# A minibinder against a DUF3263 domain-containing protein

Target, a DUF3263 domain-containing protein from Actinomycetes: MTASPADSSGRPVAPSTGALGERGTHLLDFERAWWKYAGSKDEGIREQFGMSTTRYYQALNALLDDPAAMAYDALLVKRLRRERDRRQRERSARRLQGR

Starting binder, 70 residues: SAEERRERALDQMTNYARGILQLLRAGEADSPEDEAQLEEELAQVIDFIMTRGTPRARRRLLRKLAEVLQ

A model of the two together, with the target as the first chain:
């Protein structure tokens, strides 16, 4: 009997590009366009999403790891991921707490 | 303060421009149309910072872009 669980002998189904929710698209659209408006990004975040800056970036960073975000706007997501990675490297290099 | 917010926005614009240039250098534009749009946006951001930005922001932009081109 070869009823070995196909799921256990096989990988889970390959990741697919699921639909990105409307909130996710709004977050990405804002990241693409915000700089073209005069004024404060923090004010735009509050007006568009009703969030603190901290909550906004938490949601954005989680979204960047979602395959659906890549499917929606790969170029934007690639750029935003590179910026996140660069900041992480800079923080690591800047551990100027020098001991 | 308004000055701190302006400088923060200019720094974020520089990060935007750097990211575009990195994508272009890596050949990661998905189509010729995307490539042309990225080039146009890059030119617009550079122009804004160089003509409407602060002296600090202009120097920072040039340094960051030069680092990408190394």
């Amino acid at each position: 009997m070869t009823a070995s669980p196909a799921d256990s002998s096989g990988r889970p189904v390959a990741p697919s590009t699921g639909a990105l929710g409307e909130r996710g698209t709004h977050l990405l659209d804002f990241e693409r366009a915000w700089w073209k408006y005069a004024g404060s990004k923090d004010e735009g975040i509050r007006e568009q999403f009703g969030m603190s800056t901290t909550r906004y970036y938490q949601a954005l960073n989680a979204l960047l790891d979602d395959p659906a975000a890549m499917a929606y706007d790969a170029l934007l997501v690639k750029r935003l991921r590179r910026e996140r990675d660069r900041r992480q490297r800079e923080r690591s290099a800047r551990r100027l707490q020098g001991r | 303060s308004a000055e701190e917010r302006r400088e923060r926005a200019l720094d974020q614009m520089t990060n935007y421009a750097r990211g575009i240039l990195q994508l272009l250098r890596a050949g990661e534009a998905d189509s010729p149309e995307d490539e042309a749009q990225l080039e146009e946006e890059l030119a617009q951001v550079i122009d804004f910072i160089m003509t409407r930005g602060t002296p600090r922001a202009r120097r920072r932009l040039l340094r960051k872009l030069a680092e990408v081109l190394q």

The site has two faces. One centres on target Trp34 and Trp35 and runs through a loop, Tyr37 to Ser40, into Lys41 and Asp42. The other is helical and largely basic, with target Leu75 beside Lys78, Arg79, Arg82, Glu83 and Arg86.

The binder's first helix rests Ala9, Gln12, Met13 and Tyr16 against the tryptophans, and its second helix meets target Trp35 and Leu75. In the connecting loop, Glu28 and Asp30 form salt bridges with target Arg82 and Lys78, respectively. All structures and binding effects here are computed, not measured.

## Design 1: R5Q

R5Q is predicted to leave binding essentially unchanged. In the binder's first helix, Arg5 only brushes target Ser40, and glutamine only brushes target Glu43, suggesting a peripheral position. The starting design stays in place.

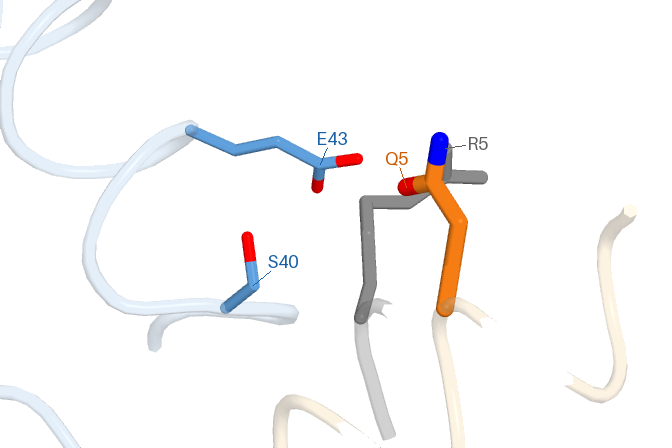
R5Q near target Ser40 and Glu43, with the old side chain gray, the new one orange and target residues blue. Dashes in these pictures mark polar contacts in a single prediction; the text goes by what most predictions agree on, which may be fewer bonds.

## Design 2: A29R

The loop substitution A29R has no appreciable predicted effect on binding and is not kept. Neither alanine nor the much longer arginine makes a lasting contact with the target.

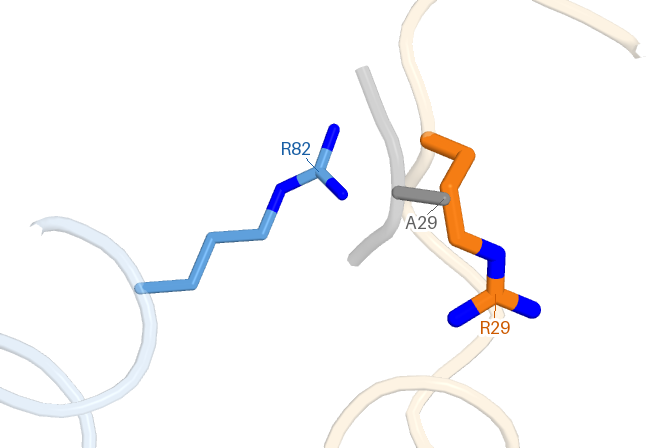
A29R near target Arg82, with the old binder laid onto the new pose.

## Design 3: N15R

With N15R, in the first helix, predicted binding stays about the same. Asn15 grazes target Glu83 and Arg87. Arginine forms a salt bridge with the former but brings its positive charge close to the latter, so attraction and repulsion may cancel. The binder keeps Asn15.

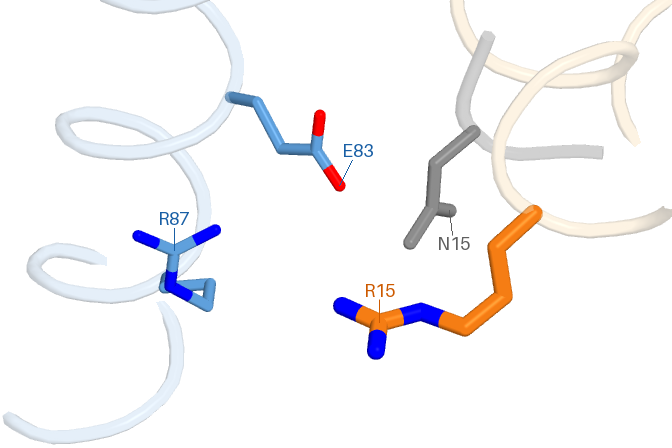
N15R with target Glu83 and Arg87.

## Design 4: R18Y

R18Y is predicted neither to improve nor to impair binding. Arg18, in the first helix, lies against target Arg86 despite their like charges. Tyrosine keeps the packing and removes the repulsion, which apparently costs little to begin with. It is not adopted.

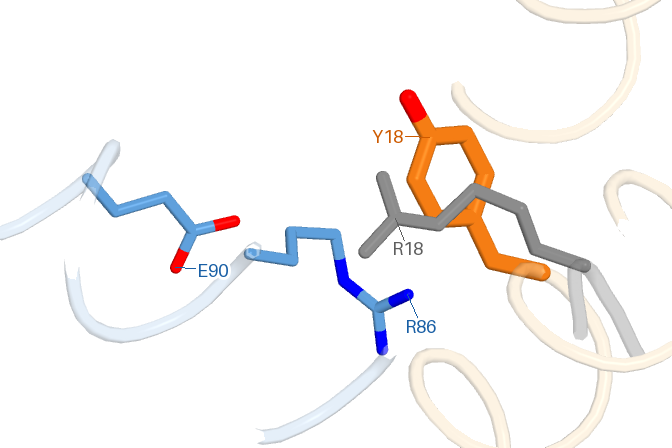
R18Y with target Arg86 and Glu90.

## Design 5: A9G, Q12R and E28P

Together, A9G, Q12R and E28P are predicted to impair binding and are dropped. Originally, binder Ala9 and Gln12 rest on target Trp34, while Glu28 pairs with target Arg82. The variant cannot be placed reliably, so its contacts are unknown. Glycine may loosen the first helix, arginine may fit poorly, and proline removes a charge from the loop, but their effects cannot be separated.

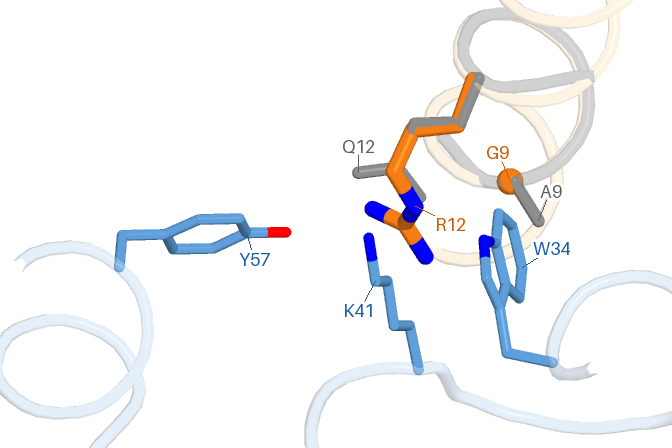
Q12R and A9G with target Trp34, Lys41 and Tyr57, the variant laid onto the earlier design's pose.

## Design 6: V45Y

Predicted binding hardly moves with V45Y, and valine stays. Val45, in the second helix, sits against target Trp35. The pose with tyrosine is uncertain, leaving open how the larger ring is accommodated.

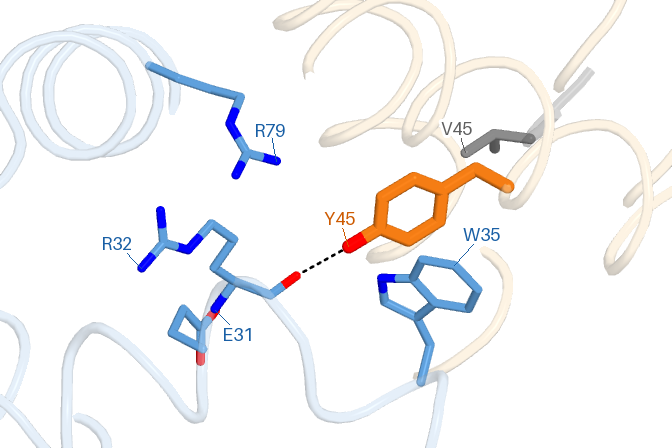
V45Y with target Glu31, Arg32, Trp35 and Arg79.

## Design 7: Q12V

On its own, Q12V is predicted to impair binding. Binder Gln12 lies against target Trp34, whereas the valine variant has no dependable pose. Valine is shorter, less suited to a helix and unable to form side-chain hydrogen bonds, any of which could matter. Glutamine is retained.

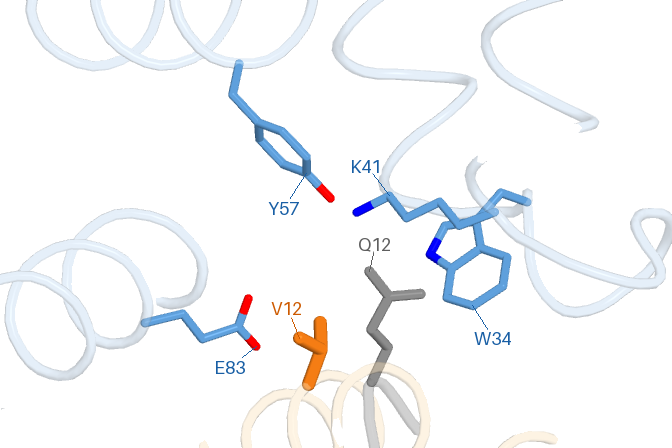
Q12V with target Trp34, Lys41, Tyr57 and Glu83.

## Design 8: R18K

The conservative substitution R18K leaves predicted binding much as it was. Lysine gives up arginine's contact with target Arg86 and finds no regular partner. Since tyrosine is also neutral here, the position seems to contribute little. The starting binder remains the best design so far.

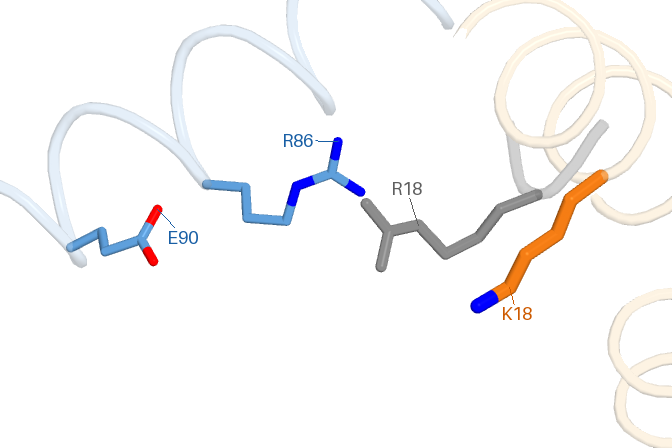
R18K with target Arg86 and Glu90.

## Design 9: F48R

F48R is predicted to improve binding greatly. Phe48, in the second helix, has no persistent contact with the target, but arginine donates a hydrogen bond to the backbone of target Trp35. Elsewhere, binder Tyr16 gains a hydrogen bond to that same tryptophan, and Gln22 loses its bond to target Arg86.

A backbone carbonyl is a good partner for a guanidinium group on a long, flexible side chain. The gain probably comes from turning an idle position into an anchor beside the tryptophans. This becomes the best design so far.

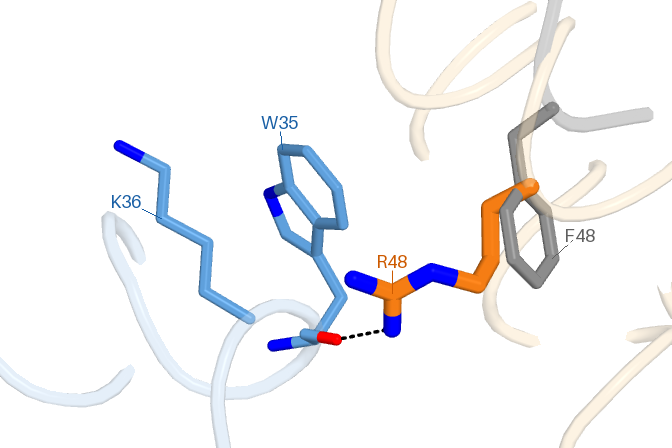
F48R with target Trp35 and Lys36.

## Design 10: A9Y, M13W and Y16M

Combining A9Y, M13W and Y16M in the first helix is predicted to impair binding severely. The packing partners persist: position 9 meets target Ser40, position 13 target Trp34, and position 16 target Trp35 and Arg79. Methionine, however, lacks the hydrogen bonds that Tyr16 makes to target Trp35 and the Arg32 backbone. That loss is a plausible cause, though added bulk at positions 9 and 13 may also contribute. None is kept.

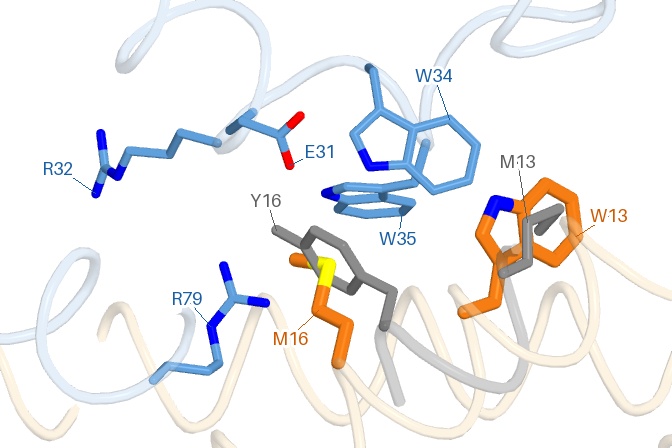
Y16M and M13W with target Glu31, Arg32, Trp34, Trp35 and Arg79.

## Design 11: Q12R, Q22V and A26V

The first-helix set Q12R, Q22V and A26V is predicted to impair binding and is set aside. Arginine preserves Gln12's packing against target Trp34 and Lys41, and replaces its hydrogen bond to target Asp42 with a salt bridge. Binder positions 22 and 26 only skim target Arg82 before and after, and position 22 loses a faint contact with target Arg86. These contacts do not explain the decline, but they show that a new salt bridge need not mean a better design.

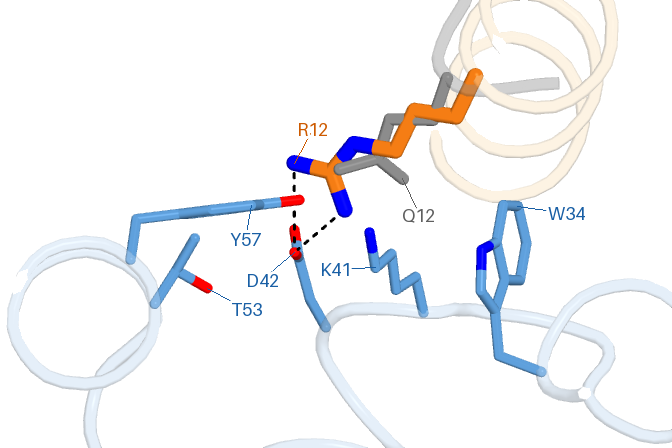
Q12R with target Trp34, Lys41, Asp42, Thr53 and Tyr57.

## Design 12: Y16S, I20W and L38Y

A large impairment of binding is predicted for Y16S, I20W and L38Y together. Beforehand, binder Tyr16 packs and hydrogen-bonds around target Trp35, nearby Ile20 grazes target Arg79, and Leu38 in the second helix meets target Leu75. No reliable pose emerges afterwards. Serine may leave a gap while the new aromatic rings crowd their surroundings, and all three are discarded.

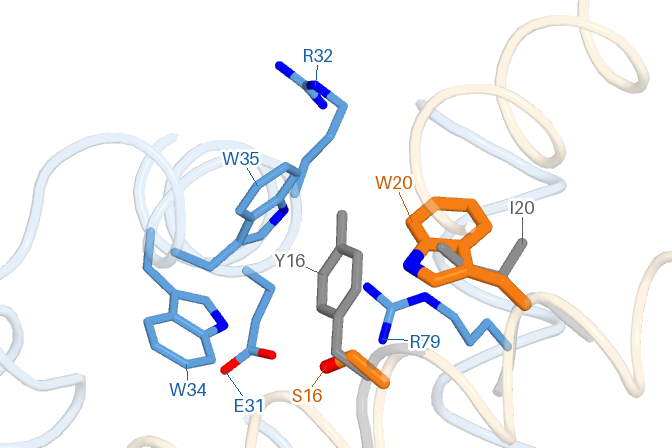
Y16S and I20W with target Glu31, Arg32, Trp34, Trp35 and Arg79, the variant laid onto the earlier design's pose.

## Design 13: R8H

R8H is predicted to improve binding, and joins F48R in the best design so far. Arg8, in the first helix, forms a salt bridge with target Asp42, which histidine only lightly contacts. Meanwhile, binder Arg18 gains a salt bridge to target Glu83. The smaller residue may let the helix settle differently, but the local contacts alone do not account for the gain.

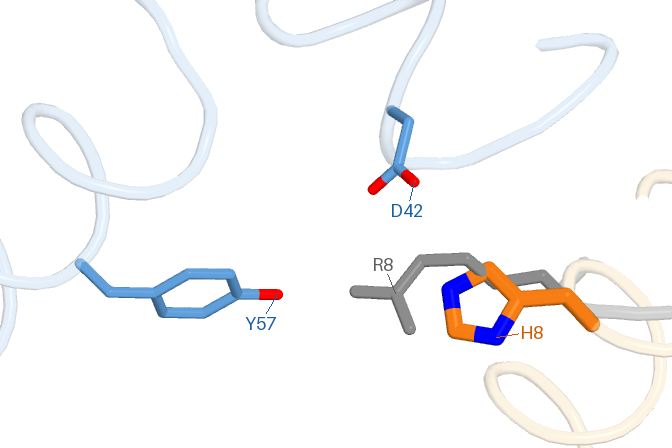
R8H with target Asp42 and Tyr57.

## Design 14: Q22E

Binding is predicted to improve with Q22E, which is carried forward. Gln22, in the first helix, is at the edge of contact with target Arg86; glutamate lies loosely near both target Arg82 and Arg86. The bridge from binder Arg18 to target Glu83 disappears. Glutamate adds negative charge with little change in shape, so attraction to this basic patch is the likely benefit.

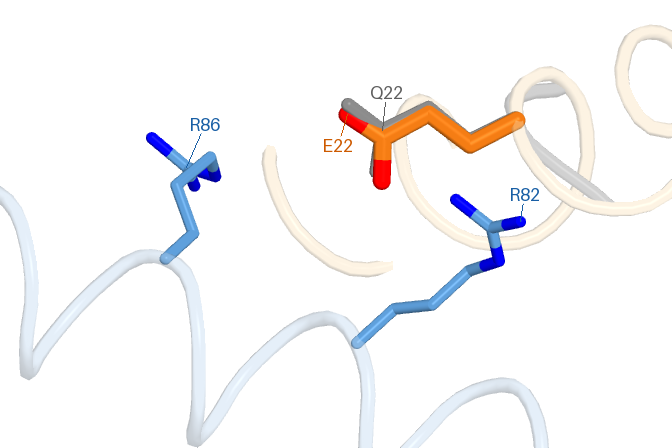
Q22E with target Arg82 and Arg86.

## Design 15: E28W

The loop substitution E28W is predicted to impair binding sharply. Glu28 forms a salt bridge with target Arg82, lies against target Lys78 and hydrogen-bonds to that lysine through its own backbone. With tryptophan, the binder's placement is uncertain. Losing the acid probably weakens the loop's hold, a reading consistent with the earlier design containing E28P, though bulk may also matter. Glu28 stays.

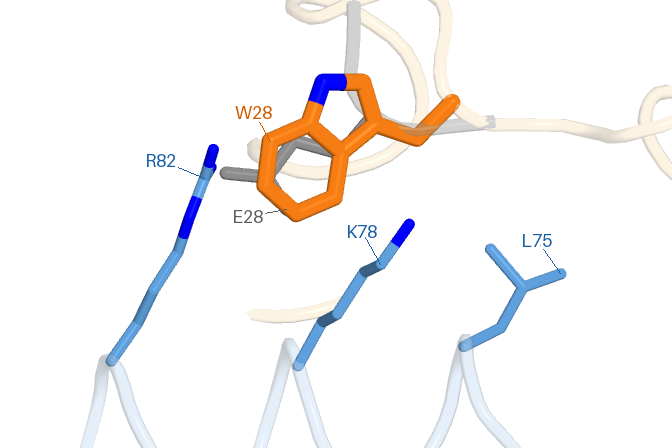
E28W with target Leu75, Lys78 and Arg82.

## Design 16: M13R, Q37R and E41L

Jointly, M13R, Q37R and E41L are predicted to improve binding, and all are kept. In the first helix, Arg13 retains methionine's packing against target Trp34 and Trp35 and adds hydrogen bonds to the target backbone at Trp35, Tyr37 and Gly39. In the second helix, Glu41 only skirts target Arg32 and Trp35, whereas leucine settles against the tryptophan. Binder position 37 has no stable contact as either residue.

Elsewhere, binder Tyr16 gains packing against target Arg32 and a hydrogen bond to target Arg79, while Arg48 gains a bond to the backbone of target Tyr37. Backbone recognition and better nonpolar cover of the tryptophan could both help; no substitution can be credited alone.

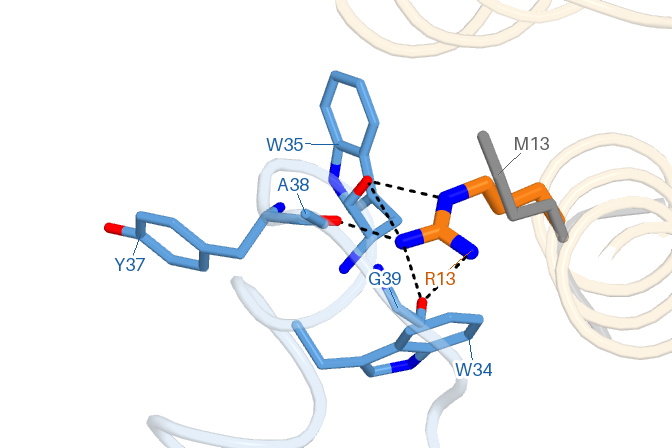
M13R with target Trp34, Trp35, Tyr37, Ala38 and Gly39.

## The resulting binder

The best design overall carries R8H, M13R, Q22E, Q37R, E41L and F48R: SAEERREHALDQRTNYARGILELLRAGEADSPEDEARLEELLAQVIDRIMTRGTPRARRRLLRKLAEVLQ

It is predicted to bind far better than the starting design, and its interface is modelled with confidence. In this model, binder His8 hydrogen-bonds to target Asp42, and Glu22 forms a salt bridge with target Arg86.

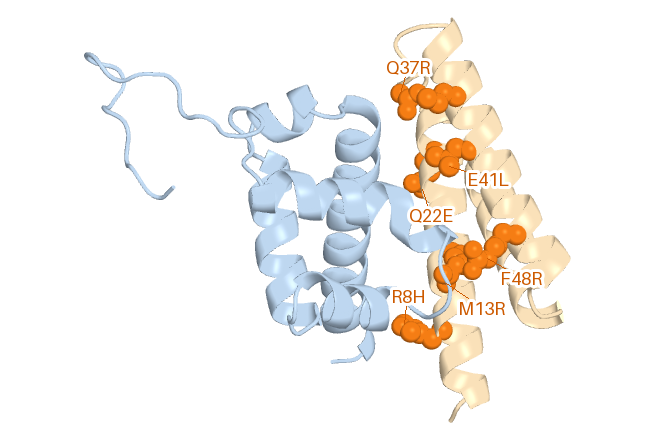
The whole final complex, with the target pale blue, the binder pale orange and side chains that differ from the start as orange spheres.

## What this target wants from a binder

Around target Trp34 and Trp35, the predictions favor packing combined with hydrogen bonds to the target backbone. Binder Arg48 is the best-supported backbone donor, and Arg13 follows the same pattern, although it appears only alongside other substitutions. Gln12 and Tyr16 both pack and hydrogen-bond, while nonpolar Leu41 and Val45 cover target Trp35. At binder position 8, histidine is preferred to arginine.

Along the target's basic helix, the predictions favor acids at binder positions 22 and 28, with Leu23 and Leu38 lying against target Leu75. The substitutions tried at binder positions 5, 15, 18, 29 and 45 make little difference.

The predictions argue against valine at position 12 and tryptophan at position 28. Less directly, because the evidence comes from combinations, they also discourage arginine at position 12, replacing Tyr16, and adding large rings at positions 9, 13, 20 and 38.